# Reviewing a minibinder against a chagasin domain protein

The target is a proteinase inhibitor I42 chagasin domain-containing protein from Nostocales, possibly just one domain of it: MSKTTLTTGLAMSLILGLFSCTPINAQETYIDNTCTQNQQLDEFDRFTVMSKFEFQTQGQTYWFYSGQYIDASPITCISHPEFQQATPLNIPQIQSGYIEQIDKDPGNKTAFLVTVREGNGIHVPTIQYQLNLSTPDKPVMTKLRSWTSGQ

The starting design is a 93-residue minibinder: MKFRGRIAYFPNLKKGIVSISVVLFEATEEEAREYRREVAEKLNVVKPPKLVALNGPRYRVKLDVRIGDFEEALEKLKKYFDWVDLLELPPKQ

The two are predicted to dock like this:
């Protein structure tokens, strides 16, 4: 008896769980790999926006949001001065993993708590960072804690 | 040429293919273009692989293979990696 490598593993259920928290109807927002919003993108060419936050810094309004490609590759974007004027953020700590969660930092109005897994599965290194966007074109990532998922 | 990265794949049973996304971490554009050429030449791909630039020094090579070719294709793709994160996704539809 031999098994092929097409056997579905536990890691896929984690990714699907993130997408099943809300209705998937026409309310999904999609972006390309330059953070440009494009409603004509094929499913296999687009990132689905996972989270979006409005914030204020330097007296102006910004939007911070993240997207996930079908292969779980993340993108992070910032928009200013209009929501449609978006550019990608280059944040290496996020780009090497999977975005588990992003929240506003309750102690800092221009910062976010970003949890990144370094792989798929049930026992993978996981790190929480503070992403500070007080100067949006120079993001600052500070490691807060790390653990192995499944705790 | 050896990379670190991710190989994700999702079967499409109606079309009889497996769609494969290969993400190359820390690659130059020249290395990514060479990798795409190697894939096109050495794998039995359904159509020419596509190269997509990502944030940072990262690139995605997108390819389709027929289901019957998938095991061989995956083994050939993995040979270019020192470390690779494998991700099987649900079938399309």
């Amino acid at each position: 008896m031999s098994k092929t490598t097409l056997t579905t593993g536990l890691a896929m259920s984690l990714i699907l769980g993130l997408f099943s928290c809300t209705p998937i109807n026409a309310q999904e927002t999609y972006i390309d790999n330059t953070c440009t919003q494009n409603q004509q993108l094929d499913e296999f060419d687009r990132f689905t926006v996972m989270s979006k936050f409005e914030f204020q810094t330097q007296g102006q309004t910004y939007w911070f949001y993240s997207g996930q490609y079908i292969d779980a590759s993340p993108i992070t974007c910032i928009s200013h001065p209009e929501f449609q004027q978006a550019t990608p953020l280059n944040i290496p700590q996020i780009q090497s993993g999977y975005i588990e969660q992003i929240d506003k930092d309750p102690g800092n109005k221009t910062a976010f708590l970003v949890t990144v897994r370094e792989g798929n599965g049930i026992h993978v290194p996981t790190i929480q960072y503070q992403l500070n966007l007080s100067t949006p074109d120079k993001p600052v990532m500070t490691k807060l804690r790390s653990w192995t998922s499944g705790q | 040429m050896k990379f670190r990265g991710r190989i994700a794949y999702f079967p499409n049973l109606k079309k009889g293919i497996v769609s494969i996304s290969v993400v190359l971490f820390e690659a130059t554009e020249e290395e990514a273009r060479e990798y795409r050429r190697e894939v096109a030449e050495k794998l039995n791909v359904v159509k020419p692989p596509k190269l997509v630039a990502l944030n940072g020094p990262r690139y995605r090579v997108k390819l389709d293979v027929r289901i019957g070719d998938f095991e061989e294709a995956l083994e050939k793709l993995k040979k270019y990696f020192d470390w690779v994160d494998l991700l099987e996704l649900p079938p399309k539809q």

The site centers on target Asp71, which meets binder Ala8, Ser21, Arg60 and Leu87. On one side, target Glu43, Phe44 and Asp45 engage binder Lys92, Phe10 and Lys62, respectively. Elsewhere, binder Arg6 and Asp85 hydrogen-bond to target Tyr98, while binder Asn55 and Arg58 reach target Ile75 and Gln95.

All structures and binding effects here are computed, not measured. Each step makes one or two swaps in the binder and is compared with the running best.

## 1. Leu87→Thr and Glu88→Asn

The predicted effect of swapping Leu87→Thr and Glu88→Asn is strongly negative. Both sit in the binder's fifth strand, where Leu87 rests against target Asp71 and Glu88 has no steady partner. The variant has no reliable placement on the target. Losing leucine's bulk is a plausible cause, but the swaps are not separated. The starting design remains the running best.

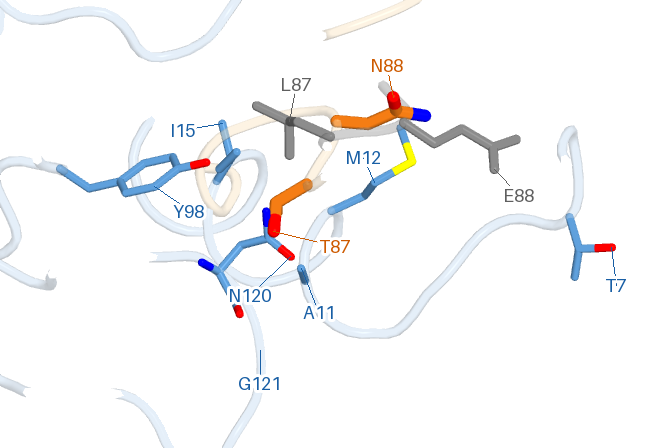
Leu87→Thr and Glu88→Asn overlaid on the earlier pose near target Tyr98 and Asn120, with old side chains gray, new ones orange and target residues blue. These views use one predicted model apiece and draw its polar contacts as dashes; only those that persist from model to model count as bonds in the text.

## 2. Ala8→Ser

Ala8→Ser scores below the running best. In the first strand, alanine's methyl group touches target Asp71. Serine could in principle hydrogen-bond to an aspartate, yet no dependable binding geometry emerges. The spot may favor a small nonpolar group, and Ala8 stays.

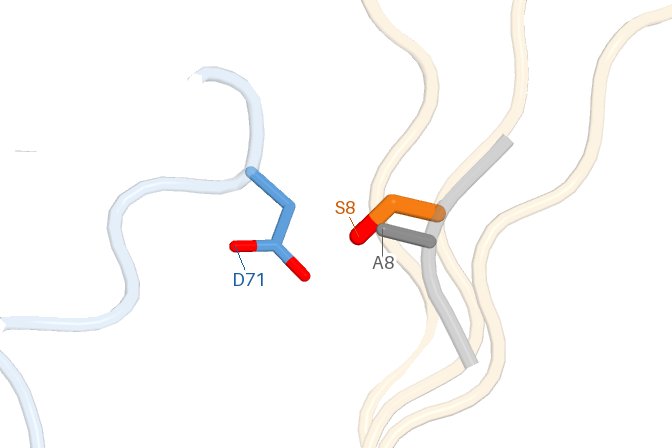
Ala8→Ser beside target Asp71.

## 3. Arg60→Tyr

With Arg60→Tyr, predicted affinity falls. From the fourth strand, the arginine lies against target Tyr69 and forms a salt bridge with target Asp71. Tyrosine offers bulk without charge, and the variant's position becomes uncertain. The missing salt bridge is the likely cost, so arginine is retained.

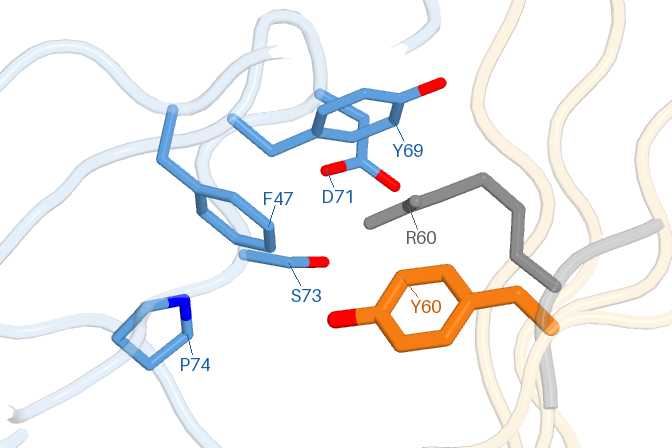
Arg60→Tyr with target Tyr69, Asp71 and Ser73.

## 4. Leu87→Val

Leu87→Val is predicted to destabilize the complex and is dropped. Valine is still hydrophobic, but it is shorter and may not reach target Asp71 as leucine does. The variant cannot be placed with confidence. This isolated swap suggests that side-chain length or shape matters here.

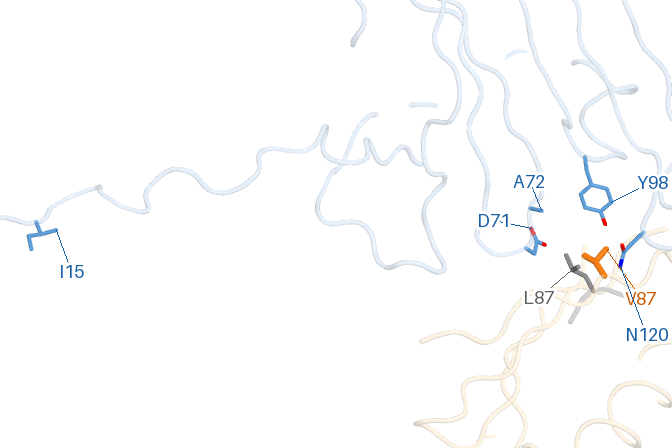
Leu87→Val near target Asp71, Ala72 and Tyr98.

## 5. Arg60→Asn and Leu87→Ser

Predicted binding is reduced by Arg60→Asn with Leu87→Ser. Two neighbors of target Asp71 become shorter and neutral, removing the salt-bridging group and the leucine's nonpolar surface. No reliable pose results. Either loss could suffice, given steps 3 and 4, and neither swap is kept.

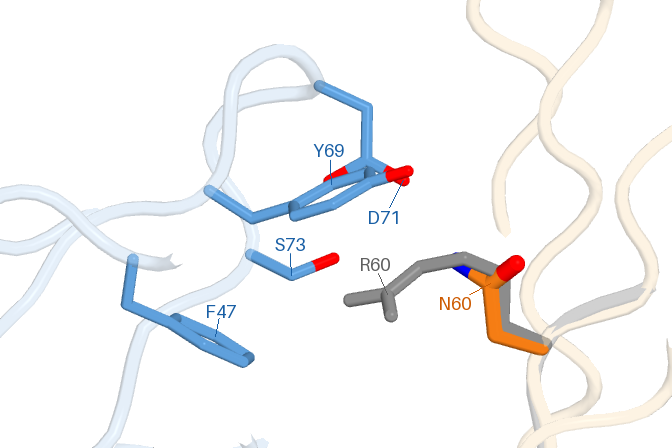
Arg60→Asn overlaid on the earlier pose, near target Tyr69 and Asp71.

## 6. Ala8→Lys and Val52→Met

Ala8→Lys together with Val52→Met scores below the starting design, which stays in place. Ala8 touches target Asp71, whereas Val52, in the third strand, has no consistent contact. The variant's docking is uncertain. Lysine complements the aspartate's charge but may be too large, although methionine's share is unknown.

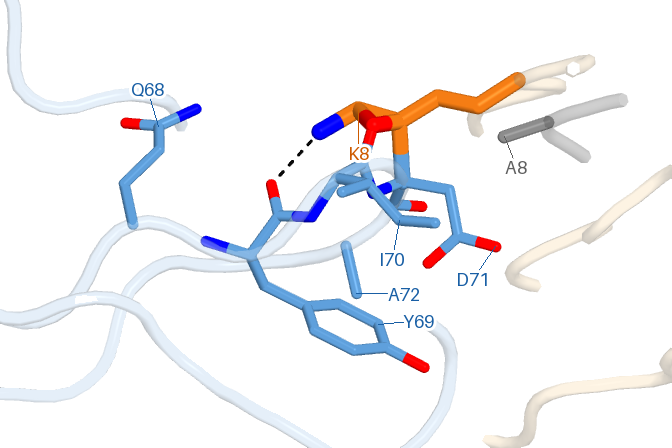
Ala8→Lys beside target Ile70, Asp71 and Ala72.

## 7. Arg6→Pro and Arg58→Glu

Predicted affinity falls sharply with Arg6→Pro and Arg58→Glu. Arg6, in the first strand, hydrogen-bonds to target Ser73 and Tyr98 and leans on the latter. Arg58, in the fourth, lies along target Gln95 and bonds to its backbone. Proline can disrupt a strand, and glutamate's side chain cannot donate a hydrogen bond. Either might explain the lack of a credible pose, and both are discarded.

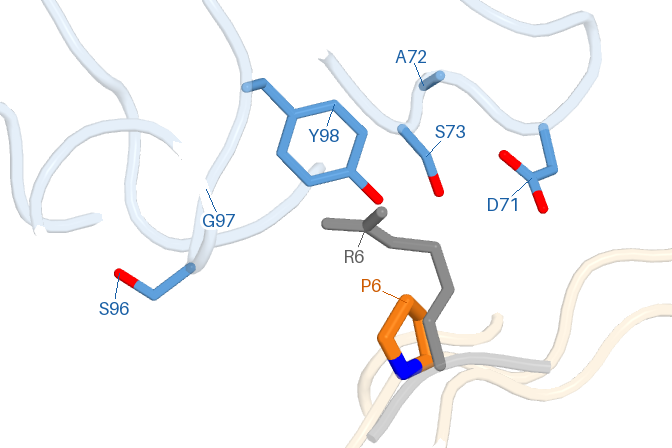
Arg6→Pro overlaid on the earlier pose, near target Ser73 and Tyr98.

## 8. Val52→His

Val52→His leaves predicted binding essentially unchanged. Where valine has no steady contact, histidine just grazes target Asp45, and binder Ser19 comes to touch target Phe44. Position 52 seems peripheral enough to accept a larger polar residue, but the swap is not carried forward.

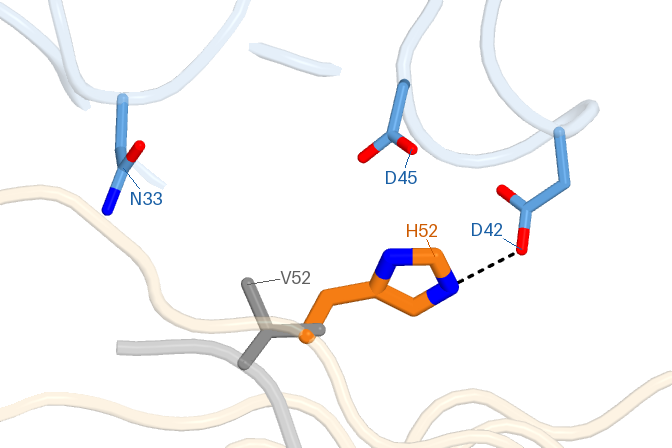
Val52→His near target Asn33, Asp42 and Asp45.

## 9. Phe70→Leu and Glu88→Asp

Phe70→Leu, in the second helix, with Glu88→Asp scores about level with the running best. Neither position holds a steady target contact before or after. The pose shifts: binder Arg6 and Arg58 gain hydrogen bonds to the backbone of target Gly97 and Pro74, respectively, and binder Ser19 meets target Phe44, while binder Leu87 leaves target Asp71. These changes may offset one another. The starting design stands.

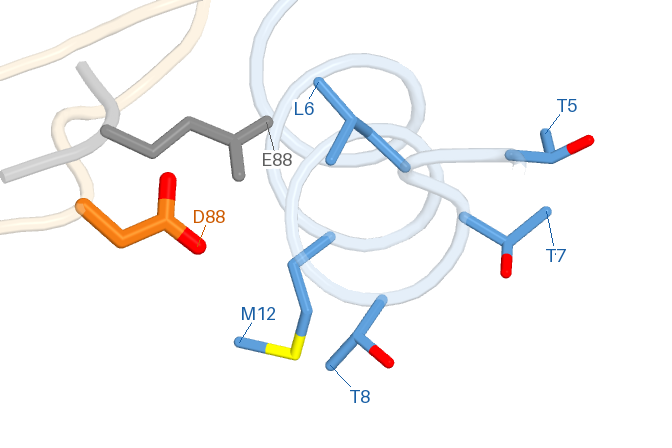
Glu88→Asp with target Thr5, Leu6, Thr7, Thr8 and Met12.

## 10. Phe10→Leu and Leu87→Ala

The pair Phe10→Leu and Leu87→Ala has a negative predicted effect and is set aside. Phe10, in the first strand, meets target Phe44, and leucine gives up that aromatic pairing. Alanine removes most of the side chain that meets target Asp71. The pose is unresolved, and since shortening position 87 alone already hurts, the cost of changing Phe10 is unknown.

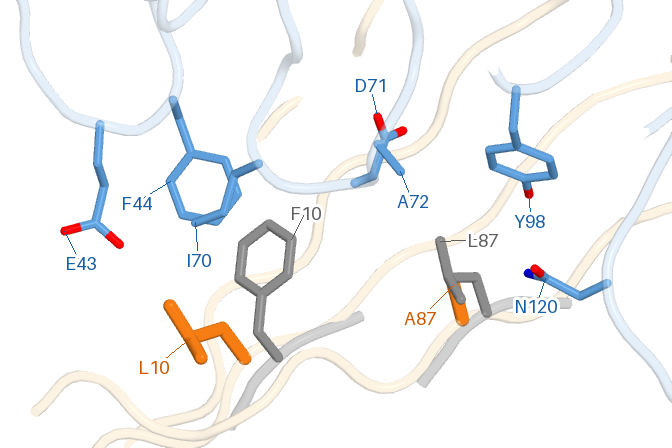
Phe10→Leu and Leu87→Ala with target Glu43, Phe44, Asp71 and Tyr98.

## 11. Val52→Ile and Asn55→Gln

Predicted affinity rises substantially with Val52→Ile and Asn55→Gln. Ile52, like valine, has no steady partner. In the nearby loop, Asn55 touches only target Ile75. Gln55 keeps that contact, reaches target Asn33, and hydrogen-bonds to both the backbone and side chain of target Thr76. Binder Arg58 also settles against target Pro74.

Glutamine's extra methylene probably brings its amide within bonding range, though neither swap is tested alone. Both enter the running best.

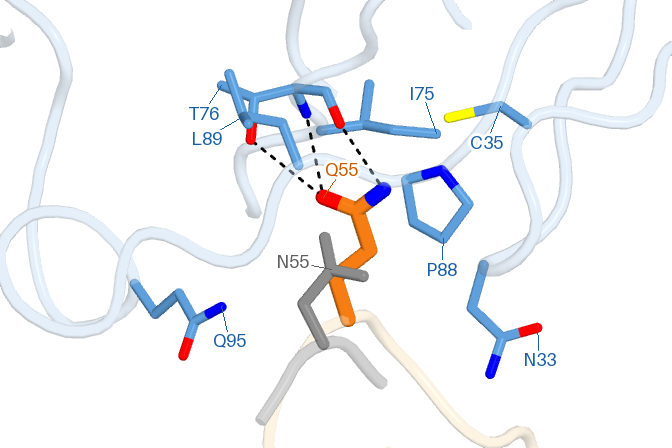
Asn55→Gln among target Asn33, Ile75 and Thr76.

## 12. Arg60→Glu and Leu89→Phe

Arg60→Glu with Leu89→Phe is predicted to destabilize the complex severely. In the running best, Arg60 now forms salt bridges with target Asp45 and Asp71, rests on target Phe44 and bonds to its backbone. Loop residue Leu89 touches target Ile70. The variant finds no convincing placement. Glutamate between aspartates should be repelled, though the bulkier phenylalanine may contribute. Neither is adopted.

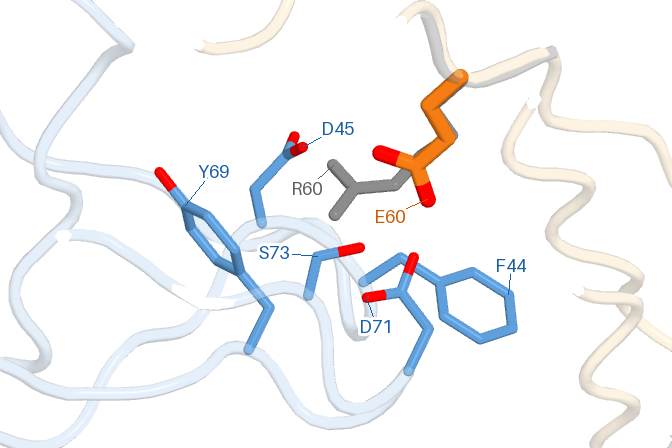
Arg60→Glu overlaid on the earlier pose, near target Phe44, Asp45 and Asp71.

## 13. Ala8→Lys

On its own, Ala8→Lys scores far below the running best. Alanine's contact with target Asp71 gives way to an undetermined pose, so lysine is harmful in this background without the methionine of step 6. Together with the serine result, this suggests a tight spot that tolerates neither added size nor polarity. Ala8 remains.

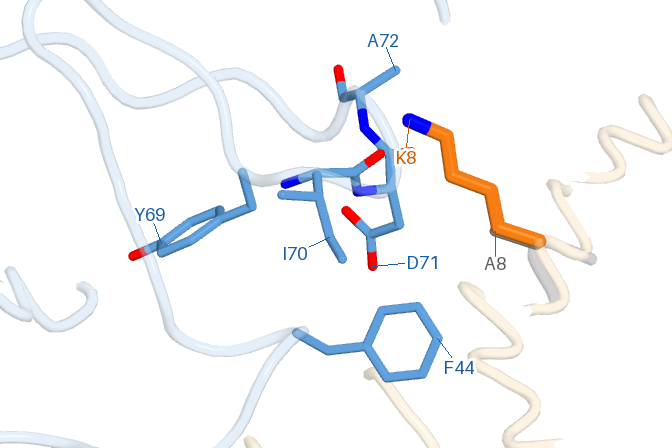
Ala8→Lys overlaid on the earlier pose, near target Phe44, Ile70 and Asp71.

## 14. Lys62→Ser and Gln93→Asp

Predicted binding is improved by Lys62→Ser and Gln93→Asp. In the running best, fourth-strand Lys62 lies against target Asp42 and Phe44 without a salt bridge. Ser62 instead hydrogen-bonds to Asp42. Terminal position 93 has no steady contact either way.

Binder Arg60 gains a salt bridge to target Asp42, Lys50 bonds to the backbone of target Leu41, and Ser19 touches target Phe44. The smaller serine may let this loop of the target approach, but Asp93 cannot be excluded as a cause. Both swaps are carried forward.

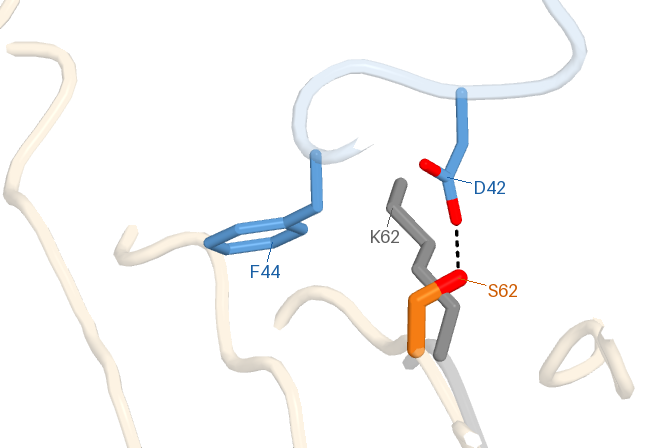
Lys62→Ser beside target Asp42 and Phe44.

## 15. Gln55→Glu and Arg58→Met

Gln55→Glu with Arg58→Met has a large negative predicted effect. Gln55 engages target Asn33, Ile75 and Thr76, whereas Glu55 touches target Asn90 and bonds to its backbone. Met58 still meets target Gln95 but loses arginine's backbone hydrogen bond and its contact with target Pro74. Further away, binder Lys50, Arg60 and Leu89 lose their links to target Leu41, Asp42 and Ile70, respectively.

Both swaps remove side-chain hydrogen-bond donors, which may explain the widespread loosening. The running best holds.

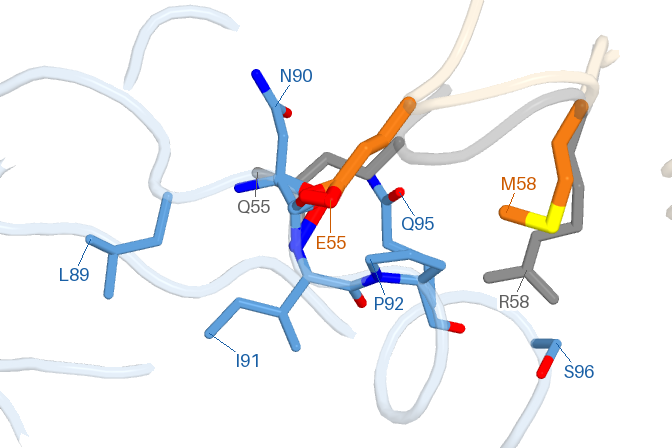
Gln55→Glu and Arg58→Met near target Asn90 and Gln95, with the old binder overlaid on the new pose.

## 16. Ser21→Arg and Ala53→Pro

With Ser21→Arg and Ala53→Pro, predicted affinity drops steeply. Second-strand Ser21 fits against target Phe44 and Asp71 and hydrogen-bonds to the latter, while arginine only brushes them. Position 53 skims target Asn33 before and after. Binder Lys92 gains contact with target Phe44, but Arg6, Phe10 and Ser19 lose target Ala72, Glu43 and Phe44, respectively. Arginine may crowd the center, or proline may distort the third strand. Both are left behind.

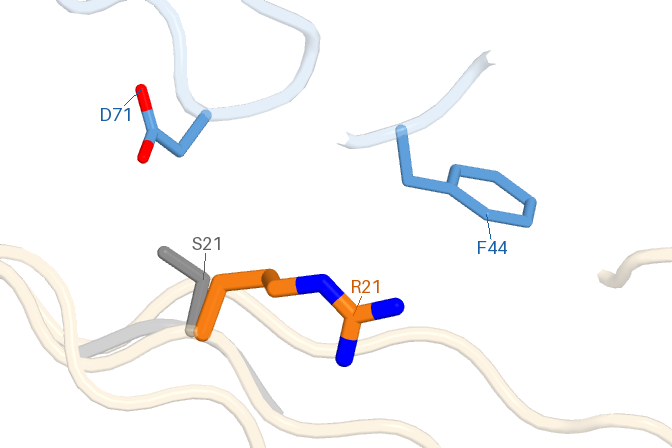
Ser21→Arg beside target Phe44 and Asp71.

## 17. Arg58→Asn

Arg58→Asn scores above the running best and is kept. Asparagine gives up arginine's close contacts with target Pro74 and Gln95 yet preserves the hydrogen bond to the Gln95 backbone. Binder Arg6 gains a bond to the backbone of target Ser96. Position 58 therefore appears to need a donor more than length or positive charge, which also fits the glutamate and methionine variants.

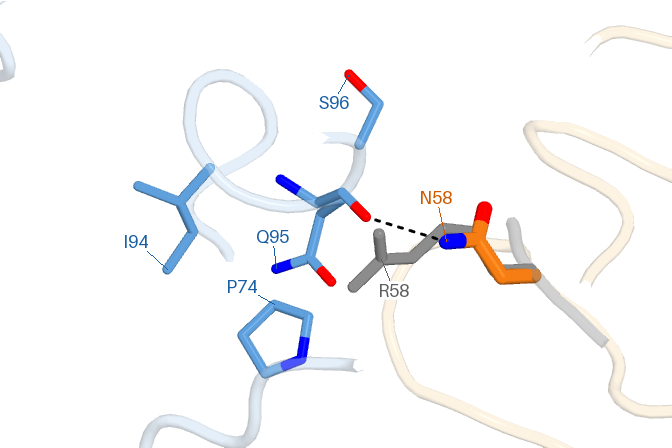
Arg58→Asn near target Pro74, Gln95 and Ser96.

## The best design and what the target wants

The overall best carries Val52→Ile, Asn55→Gln, Arg58→Asn, Lys62→Ser and Gln93→Asp: MKFRGRIAYFPNLKKGIVSISVVLFEATEEEAREYRREVAEKLNVVKPPKLIALQGPNYRVSLDVRIGDFEEALEKLKKYFDWVDLLELPPKD

It scores far above the starting design, and its interface is predicted with confidence.

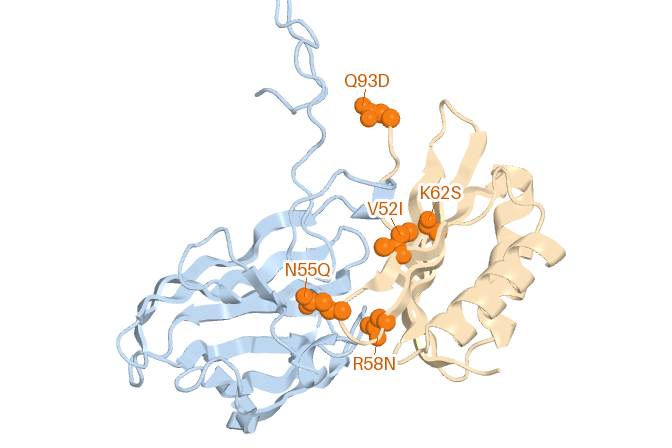
The final complex, with the target pale blue, the binder pale orange and side chains that differ from the start as orange spheres.

The predictions favor a close fit around target Asp71, with small binder residues at Ala8 and Ser21 and a full-length Leu87. Binder Arg60 supplies the positive charge, bridging target Asp42, Asp45 and Asp71. Beside it, a short hydroxyl at binder position 62 suits target Asp42.

Toward the edges, they favor neutral amides: binder Gln55 for target Asn33 and Thr76, and binder Asn58 for the target Gln95 backbone. Binder Arg6 and Asp85 at target Tyr98, Phe10 at target Phe44, and Leu89 at target Ile70 persist in the modelled interface, though none is tested alone. Binder positions 52, 70, 88 and 93 make little direct contact.

The predictions argue against enlarging position 8, shortening Leu87 or removing the charge at 60. Less certainly, because the evidence comes from paired swaps, they disfavor bulk at 21, prolines in the strands, and side chains at 55 or 58 that cannot donate a hydrogen bond. Although the site is acidic, positive charge appears useful only where it has room to reach a partner.